A phenylalanine on a β-strand, followed directly by a pair of isoleucines, marked the hydrophobic center of this site on an Enterococcus IrrE N-terminal-like domain-containing protein. The binder was a 67-residue helical minibinder. All structures and binding effects described here came from prediction, not from laboratory measurement.

Target sequence: MNDYELLLEQISKEVPVIEMDLKVETGLDATYEDNVIYLDKNFSWVEKKIHLSEEFSHHKTSVGNIIDYNNPESRKQEWKARRDSIERLVSLDCLIDCAYANCRSKYECAEYLNVTEAFLDEVMEYYHAKYGNEYLYRGCIFNFTDESIFIINTNLN

Starting binder, the first working design: MTRDEVVARLRAQAERRGVDPDRVDPDGVSLDELEFFLSALETYPDPEAIGFPEYQAAFARILGRRQ

This is the structural model for those sequences.
């Protein structure tokens, strides 16, 4: 069972997910409407995992943030959903695991994490914006830029 | 900090670790990277670069570990 199928199984317990020819019919890769997630079926499972995670984040952030729902700018809601989705798929722990897996490039990291390189670009931009250039987490110092992540293990426990 | 100031402090860190400070090779490492490495070396006794081999190699060169 691949990562998409595992995520789909878990999310389907909470919100209905419908795979269809959505892109042909609507021009959208995915959408969340009326408490239902719609995914275009004609993407790779890696791409569908990313789409599913983002639409589930819209479900989670609209339900879990009722005050923002009532008065949010549309951009504010998209930002909340995007950060939720990024952290679900690529946590700081995932980045540490990727570093120890001896991935030699962004391509190899994306393959290790089962995401696209484009998504990994969004991850780097996100964590750089969130934490700035340097951030200490679980004994590792992260150095973030929009294009790279350096990790130094402090070797202190 | 200026590049010269950062390199001087990196050589001091190498000396603390028993490495000949003249073996520190900052060539091809950006000032931002040198400052990051210096911050780690001044704060922690035994920092270790992990991840991409080019980052590990750059850190090793700054520690004076290349022949």

Variant 1 combined Y44W, I50T and Q56F. Binder Tyr44 had rested on target Ile141, Thr154 and Leu156, while Gln56 grazed target Asn102. Binder Ile50 had packed against target Ala99, Tyr100 and Ile151, sharing a backbone hydrogen bond with the last. Bearing these substitutions, the binder was predicted to bind far less strongly. No reliable pose emerged; the smaller, polar threonine may have covered its hydrophobic patch poorly.

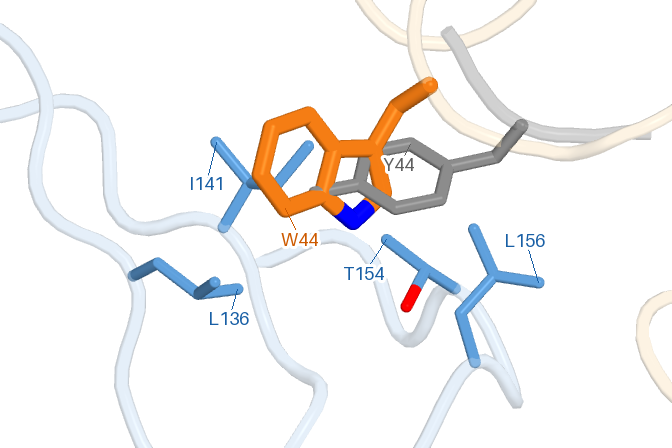
Y44W beside target Ile141, Thr154 and Leu156, with the old side chain gray, the new one orange and target residues blue. These views use one predicted model apiece and draw its polar contacts as dashes; the description keeps to bonds found in a majority of the models.

Variant 2 carried S30E, S39D and D46N. Binder Ser30 had no lasting contact, Ser39 brushed target Glu134, and Asp46 made a backbone hydrogen bond to target Asn155. The computed effect on binding was strongly negative. The binder could not be placed with confidence, possibly because Asp39 put a negative charge near target Glu134.

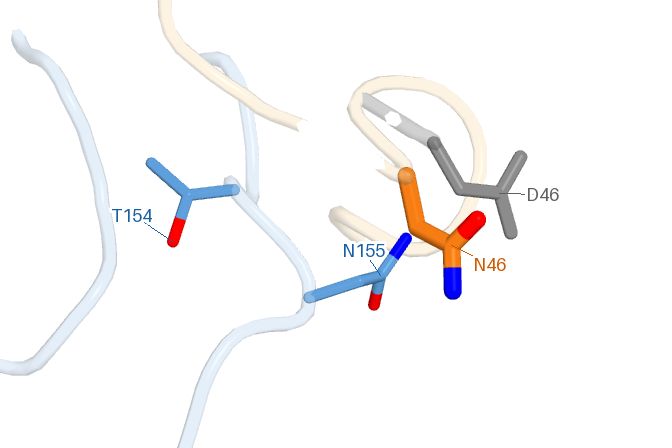
D46N near target Thr154 and Asn155, overlaid on the earlier pose.

Variant 3 introduced A40S, Y44S and F52N. In helix 2, binder Ala40 had sat against target Ile152. Among the loop residues, Tyr44 covered target Ile141 and Leu156, and Phe52 met target Cys103, Arg104, Ser105 and Cys109. With these changes, recognition was expected to deteriorate sharply. The pose became uncertain, perhaps because the serines offered little to the target's aliphatic side chains.

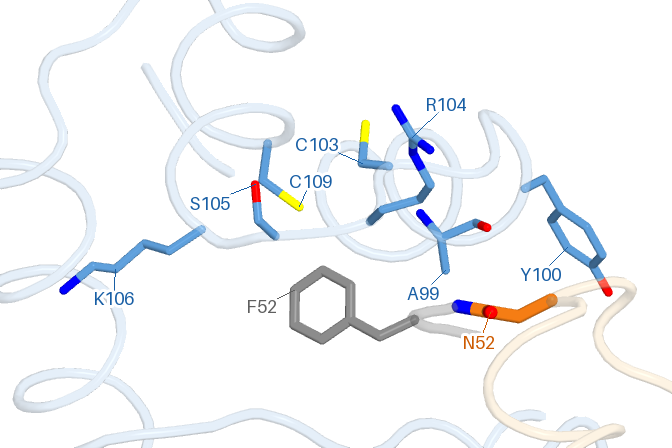
F52N near target Cys103, Arg104, Ser105 and Cys109, overlaid on the earlier pose.

Variant 4 made P45V, E48Q and Q56W. Binder Pro45 and Gln56 had lightly touched target Leu156 and Asn102, respectively, and Glu48 had paired its backbone with target Asn153. This variant's modelled binding was far weaker than the working design's. It lacked a dependable pose, and losing proline may have loosened the loop.

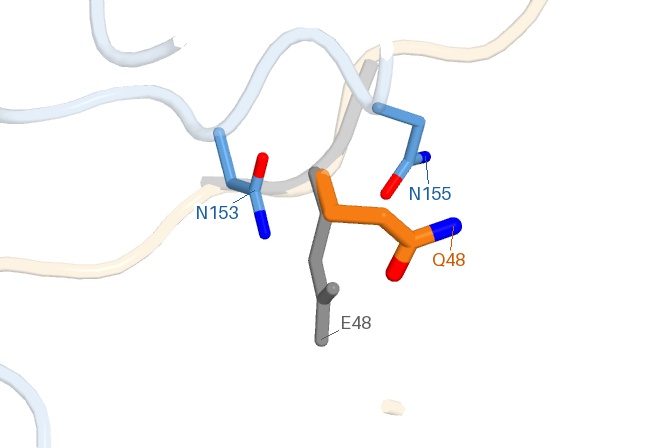
E48Q beside target Asn153 and Asn155.

Variant 5 joined F36K, F52L and Q56I. Binder Phe36 had spanned target Glu134, Ile141, Phe142, Asn143, Phe150 and Ile152, while Phe52 and Gln56 lay by the target's Asn102–Arg104 loop. So substituted, the binder was predicted to bind much less strongly. Its placement was unresolved; a charged lysine probably replaced the ring poorly on this largely nonpolar surface.

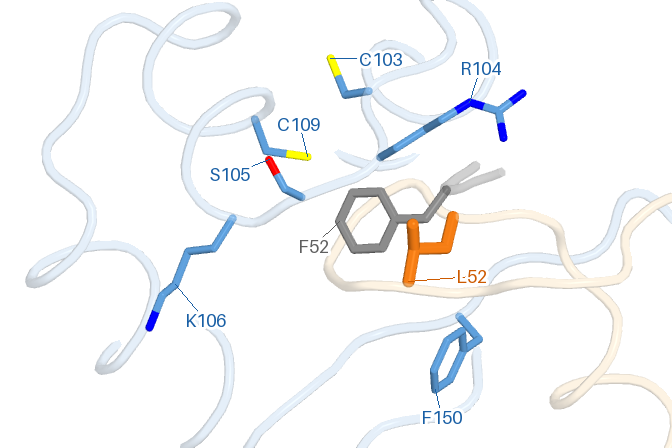
F52L near target Cys103, Arg104, Cys109 and Phe150.

Variant 6 comprised F37W, I50R and Y55D. Binder Phe37 had leaned on target Ile152, Ile50 on target Ala99, Tyr100 and Ile151, and Tyr55 on target Phe150. The predicted effect was heavily negative. No trustworthy complex formed, plausibly because charges now faced hydrophobic groups.

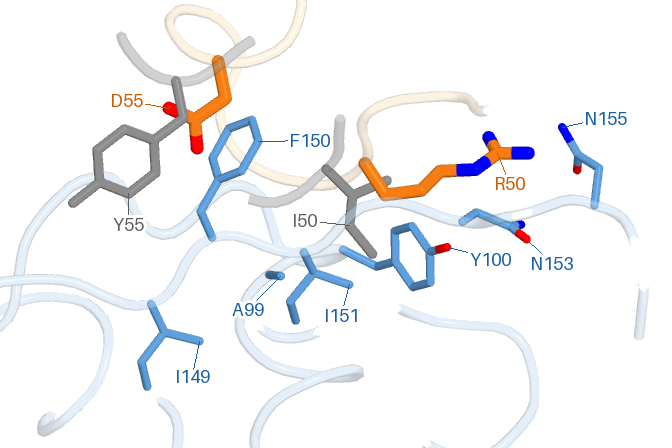
I50R and Y55D near target Ala99, Tyr100, Phe150 and Ile151.

Variant 7 contained A40L, P47K and Q56H. Binder Ala40 had abutted target Ile152, Pro47 had skimmed target Ile152 through Asn155, and Gln56 had just reached target Asn102. Recognition was expected to worsen greatly. Docking was uncertain; leucine may have crowded the contact, or the loop may have needed its proline.

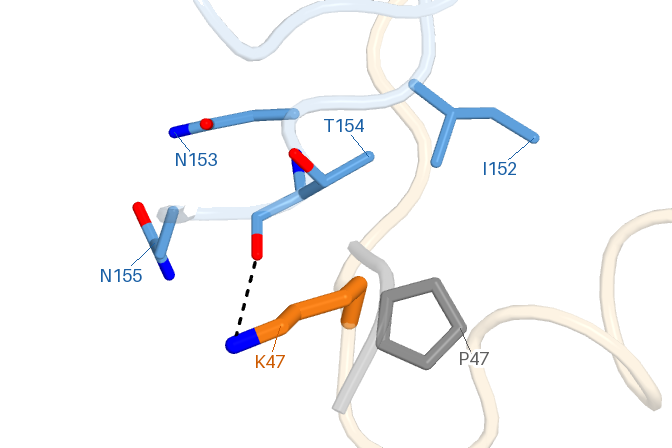
P47K alongside target Ile152 through Asn155.

Variant 8 brought together E33R, F37W and E48D. Binder Glu33 had packed on target Phe150 and Phe37 on target Ile152, while Glu48 bonded to the backbone of target Asn153. Its computed binding was weaker than the working design's. With no firm pose, the contacts gave no explanation.

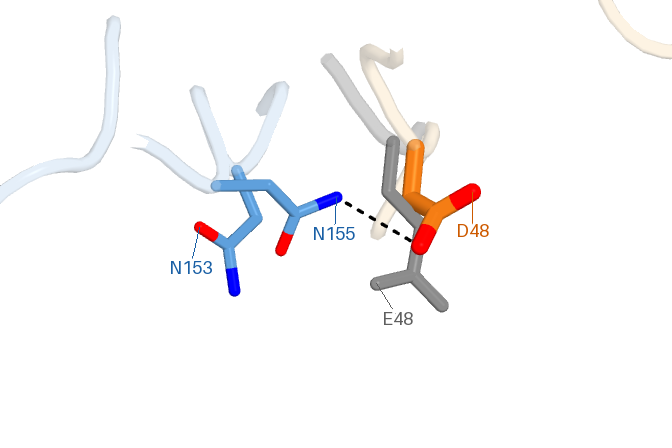
E48D beside target Asn153 and Asn155.

Variant 9 had E33R, S39R and G51L. Binder Glu33 had lain against target Phe150, while Ser39 and Gly51 only brushed target Glu134 and Ala99, respectively. Bearing these substitutions, the binder was predicted to bind less strongly. Again no pose was convincing. Glycine allows backbone angles that leucine resists, so the loop may have been strained.

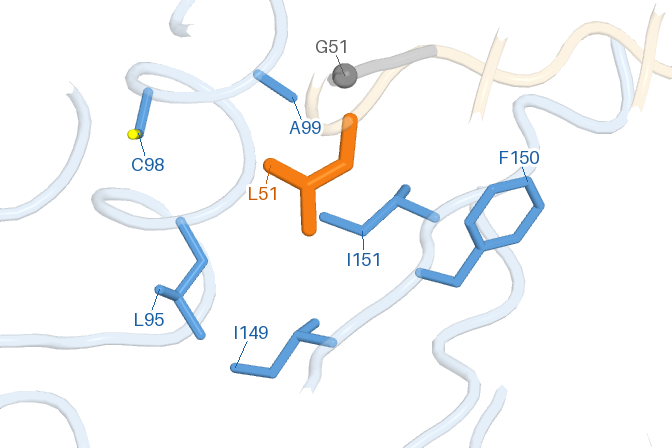
G51L near target Ala99, Phe150 and Ile151.

Variant 10 combined E33K, I50Q and E54H. Binder Glu33 had contacted target Phe150, Ile50 had covered the target's Ala99–Tyr100 patch, and Glu54 had grazed target Arg104. The modelled effect was strongly negative. The binder found no settled position, and polar glutamine was a plausible mismatch for that patch.

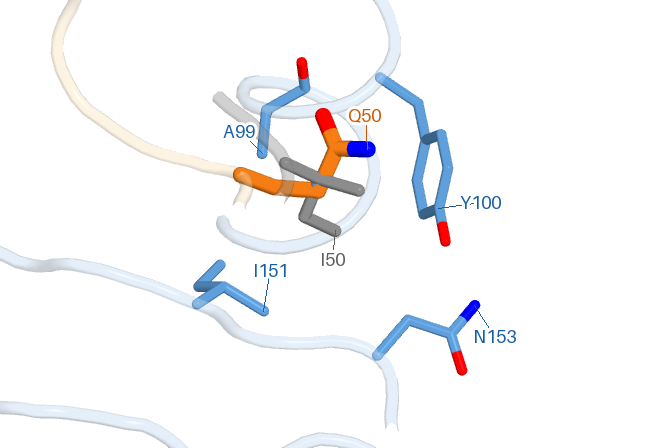
I50Q near target Ala99, Tyr100 and Ile151.

Variant 11 carried D46N, F52W and R65A. Binder Asp46 had bonded through its backbone to target Asn155, Phe52 had packed on target Cys103, Arg104, Ser105 and Cys109, and Arg65 had no lasting contact. With these changes, recognition was expected to improve, and all three entered the working design. Asn46 kept the backbone bond, Trp52 lay against target Arg104 and Phe150, and Ala65 remained uninvolved. The larger ring's new contact may have helped, but no substitution was isolated, and D46N had also appeared in variant 2.

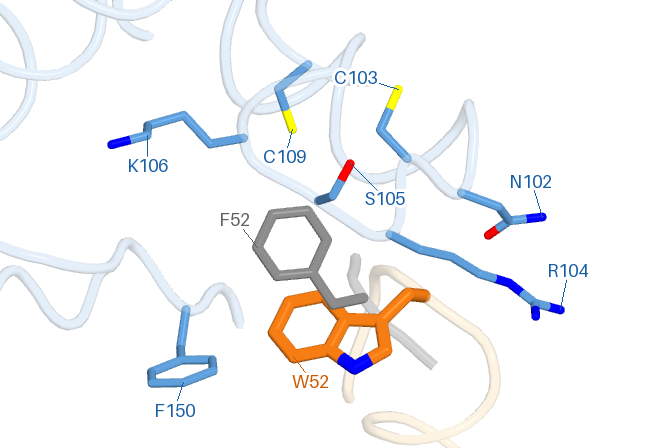
F52W near target Cys103, Arg104 and Phe150.

Variant 12 introduced E33Q, W52S and Q56A. Binder Glu33 had packed on target Phe150 and Trp52 on target Arg104 and Phe150, while Gln56 no longer had a steady partner. Its predicted binding was far stronger than the working design's, and all three were carried forward. Gln33 only grazed target Phe150, Ser52 just reached target Cys103 and Arg104, and Ala56 made no regular contact. These lighter contacts did not explain the gain, although shedding bulk or charge might have let neighboring residues seat better.

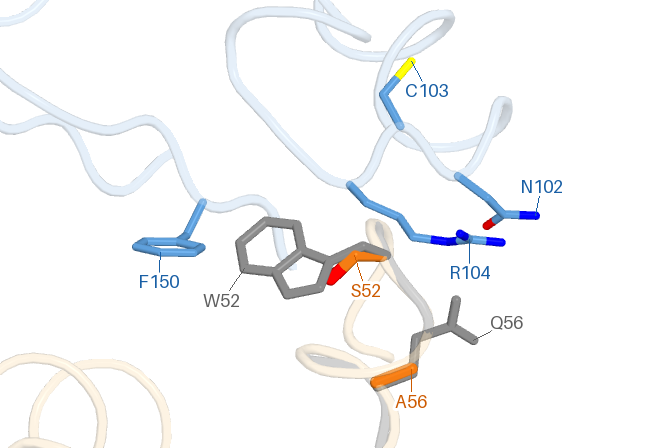
W52S and Q56A near target Asn102, Cys103, Arg104 and Phe150.

Variant 13 made A40R, I50Y and Y55A. Binder Ala40 and Ile50 had kept their contacts around target Ile152 and Ile151. Binder Tyr55 by now packed on target Phe150 and Ile151 and hydrogen-bonded to the latter's backbone. So substituted, the binder was predicted to bind far less strongly. No credible pose remained. Alanine could supply neither the ring nor its hydroxyl, and the other replacements may have been too bulky.

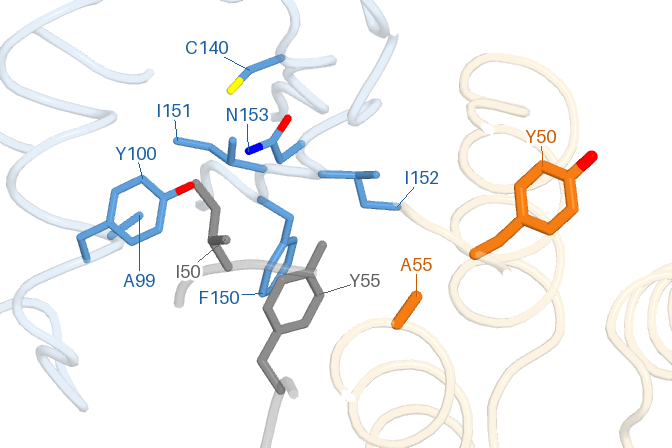
I50Y and Y55A near target Tyr100, Phe150 and Ile151, overlaid on the earlier pose.

Variant 14 joined F37W, A40I and F59M. Binder Phe37 and Ala40 had pressed on target Ile152, which Phe59 touched lightly. The computed effect was sharply negative. Trp37 and Ile40 still met target Ile152, and Ile40 also reached target Ile141, but Met59 lost contact. Elsewhere, binder Phe36 left target Phe142, and the hydrogen bonds from binder Ser39 to target Glu134 and from binder Tyr55 to target Ile151 disappeared. The added bulk may have displaced helix 2.

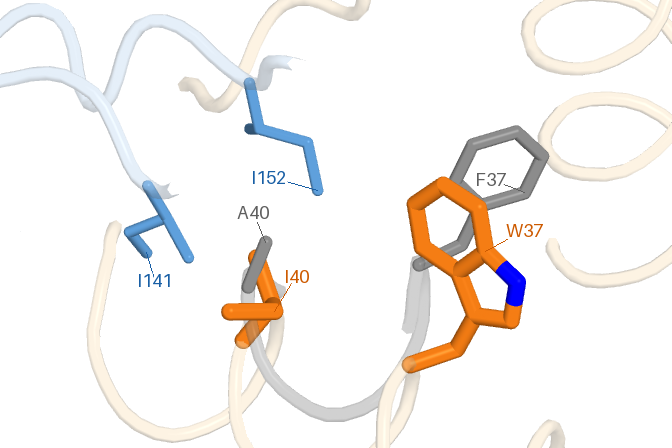
A40I and F37W beside target Ile141 and Ile152.

Variant 15 comprised F36N, P47L and F59L. Binder Phe36 had stretched across the target strands, while Pro47 and Phe59 both skimmed target Ile152. Recognition was expected to deteriorate greatly. The pose was indeterminate, and a small amide probably could not replace the broad aromatic contact.

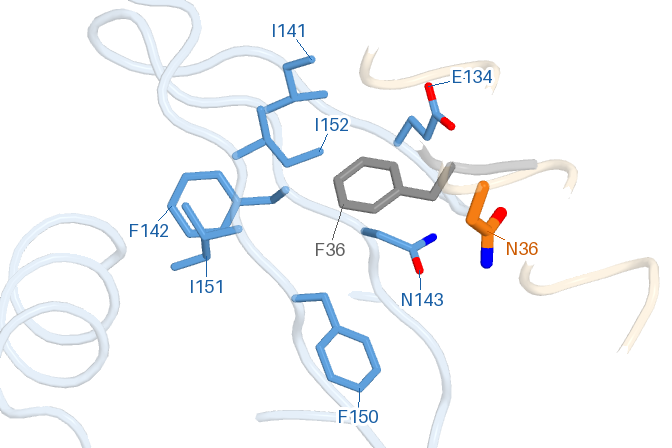
F36N near target Ile141, Phe142, Phe150 and Ile152, overlaid on the earlier pose.

Variant 16 contained F36V, Y44E and I50M. These binder positions had covered, respectively, the target strands around Phe150, target Ile141 and Leu156, and the target's Ala99–Tyr100 patch. Its modelled binding was far weaker than the working design's. No secure pose resulted. Valine and methionine are nonpolar, so shape may also have mattered, though Glu44 alone could have been responsible.

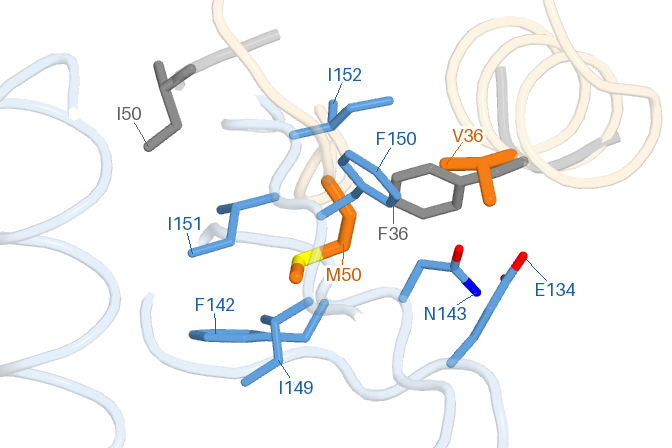
F36V and I50M near target Phe142, Phe150, Ile151 and Ile152, overlaid on the earlier pose.

Variant 17 had Q33E, E48S and G64E. Binder Gln33 had grazed target Phe150, and Gly64 had no steady partner. Binder Glu48 had paired backbones with target Asn153 and also hydrogen-bonded to target Asn155. Bearing these substitutions, the binder was predicted to bind much less strongly. Glu33 packed on target Phe150, Ser48 kept those bonds and Glu64 stayed clear, but binder Ser39 lost its bond to target Glu134. The restored charge at position 33 may have been unfavorable, though it was not tested alone.

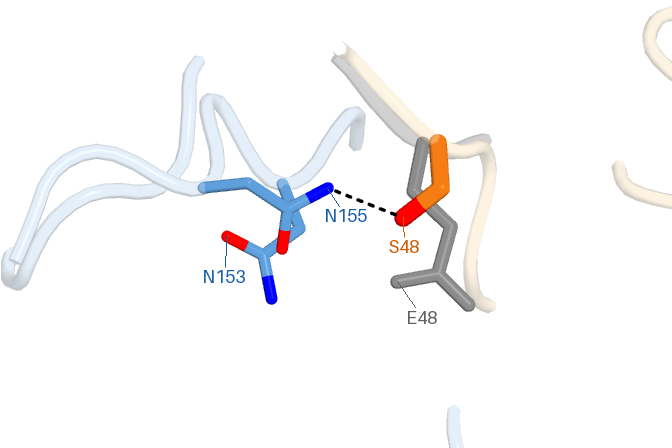
E48S beside target Asn153 and Asn155.

Variant 18 combined E48P, I50F and E54D. Binder Glu48 and Ile50 had paired backbones with target Asn153 and Ile151, respectively, and Glu54 had brushed target Arg104. The predicted effect was strongly negative. The binder could not be reliably positioned. Proline lacks a backbone NH and may have disrupted the pairing, while phenylalanine may have overfilled the isoleucine's site.

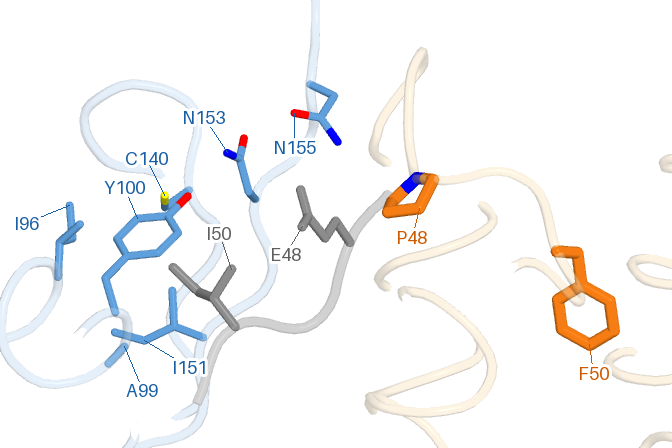
I50F and E48P near target Tyr100, Ile151 and Asn153, overlaid on the earlier pose.

The best design overall was variant 12, carrying E33Q, D46N, F52S, Q56A and R65A relative to the start. It had a confidently modelled interface and was predicted to bind far better than the starting binder.

Final sequence: MTRDEVVARLRAQAERRGVDPDRVDPDGVSLDQLEFFLSALETYPNPEAIGSPEYAAAFARILGARQ

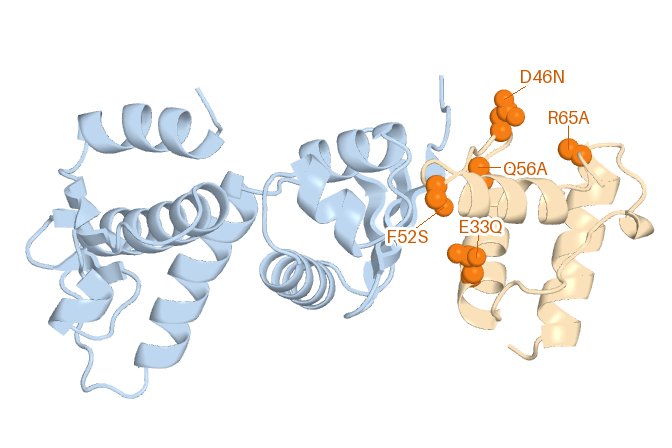
The final complex, with the target pale blue, the binder pale orange and side chains that differ from the start as orange spheres.

Because substitutions always came in groups, each positional preference remained an inference. The predictions favored a binder with aromatic Phe36 across the target strands, Phe37 and a small Ala40 against target Ile152, and Tyr44 and Pro45 by target Leu156. They favored a binder loop whose residues 46, 48 and 50 made backbone bonds to target Asn155, Asn153 and Ile151, with a branched, nonpolar Ile50 against target Ala99 and Tyr100. Binder Tyr55 supplied a ring for target Phe150 and a hydrogen bond to target Ile151, while a small, polar Ser39 suited target Glu134. At the binder's margins, the favored combination was neutral Gln33 with small residues at 52 and 56. The predictions argued against charged or polar replacements at the hydrophobic anchors, extra bulk at binder positions 37, 40 and 50, and changes to the loop's prolines or backbone pairing.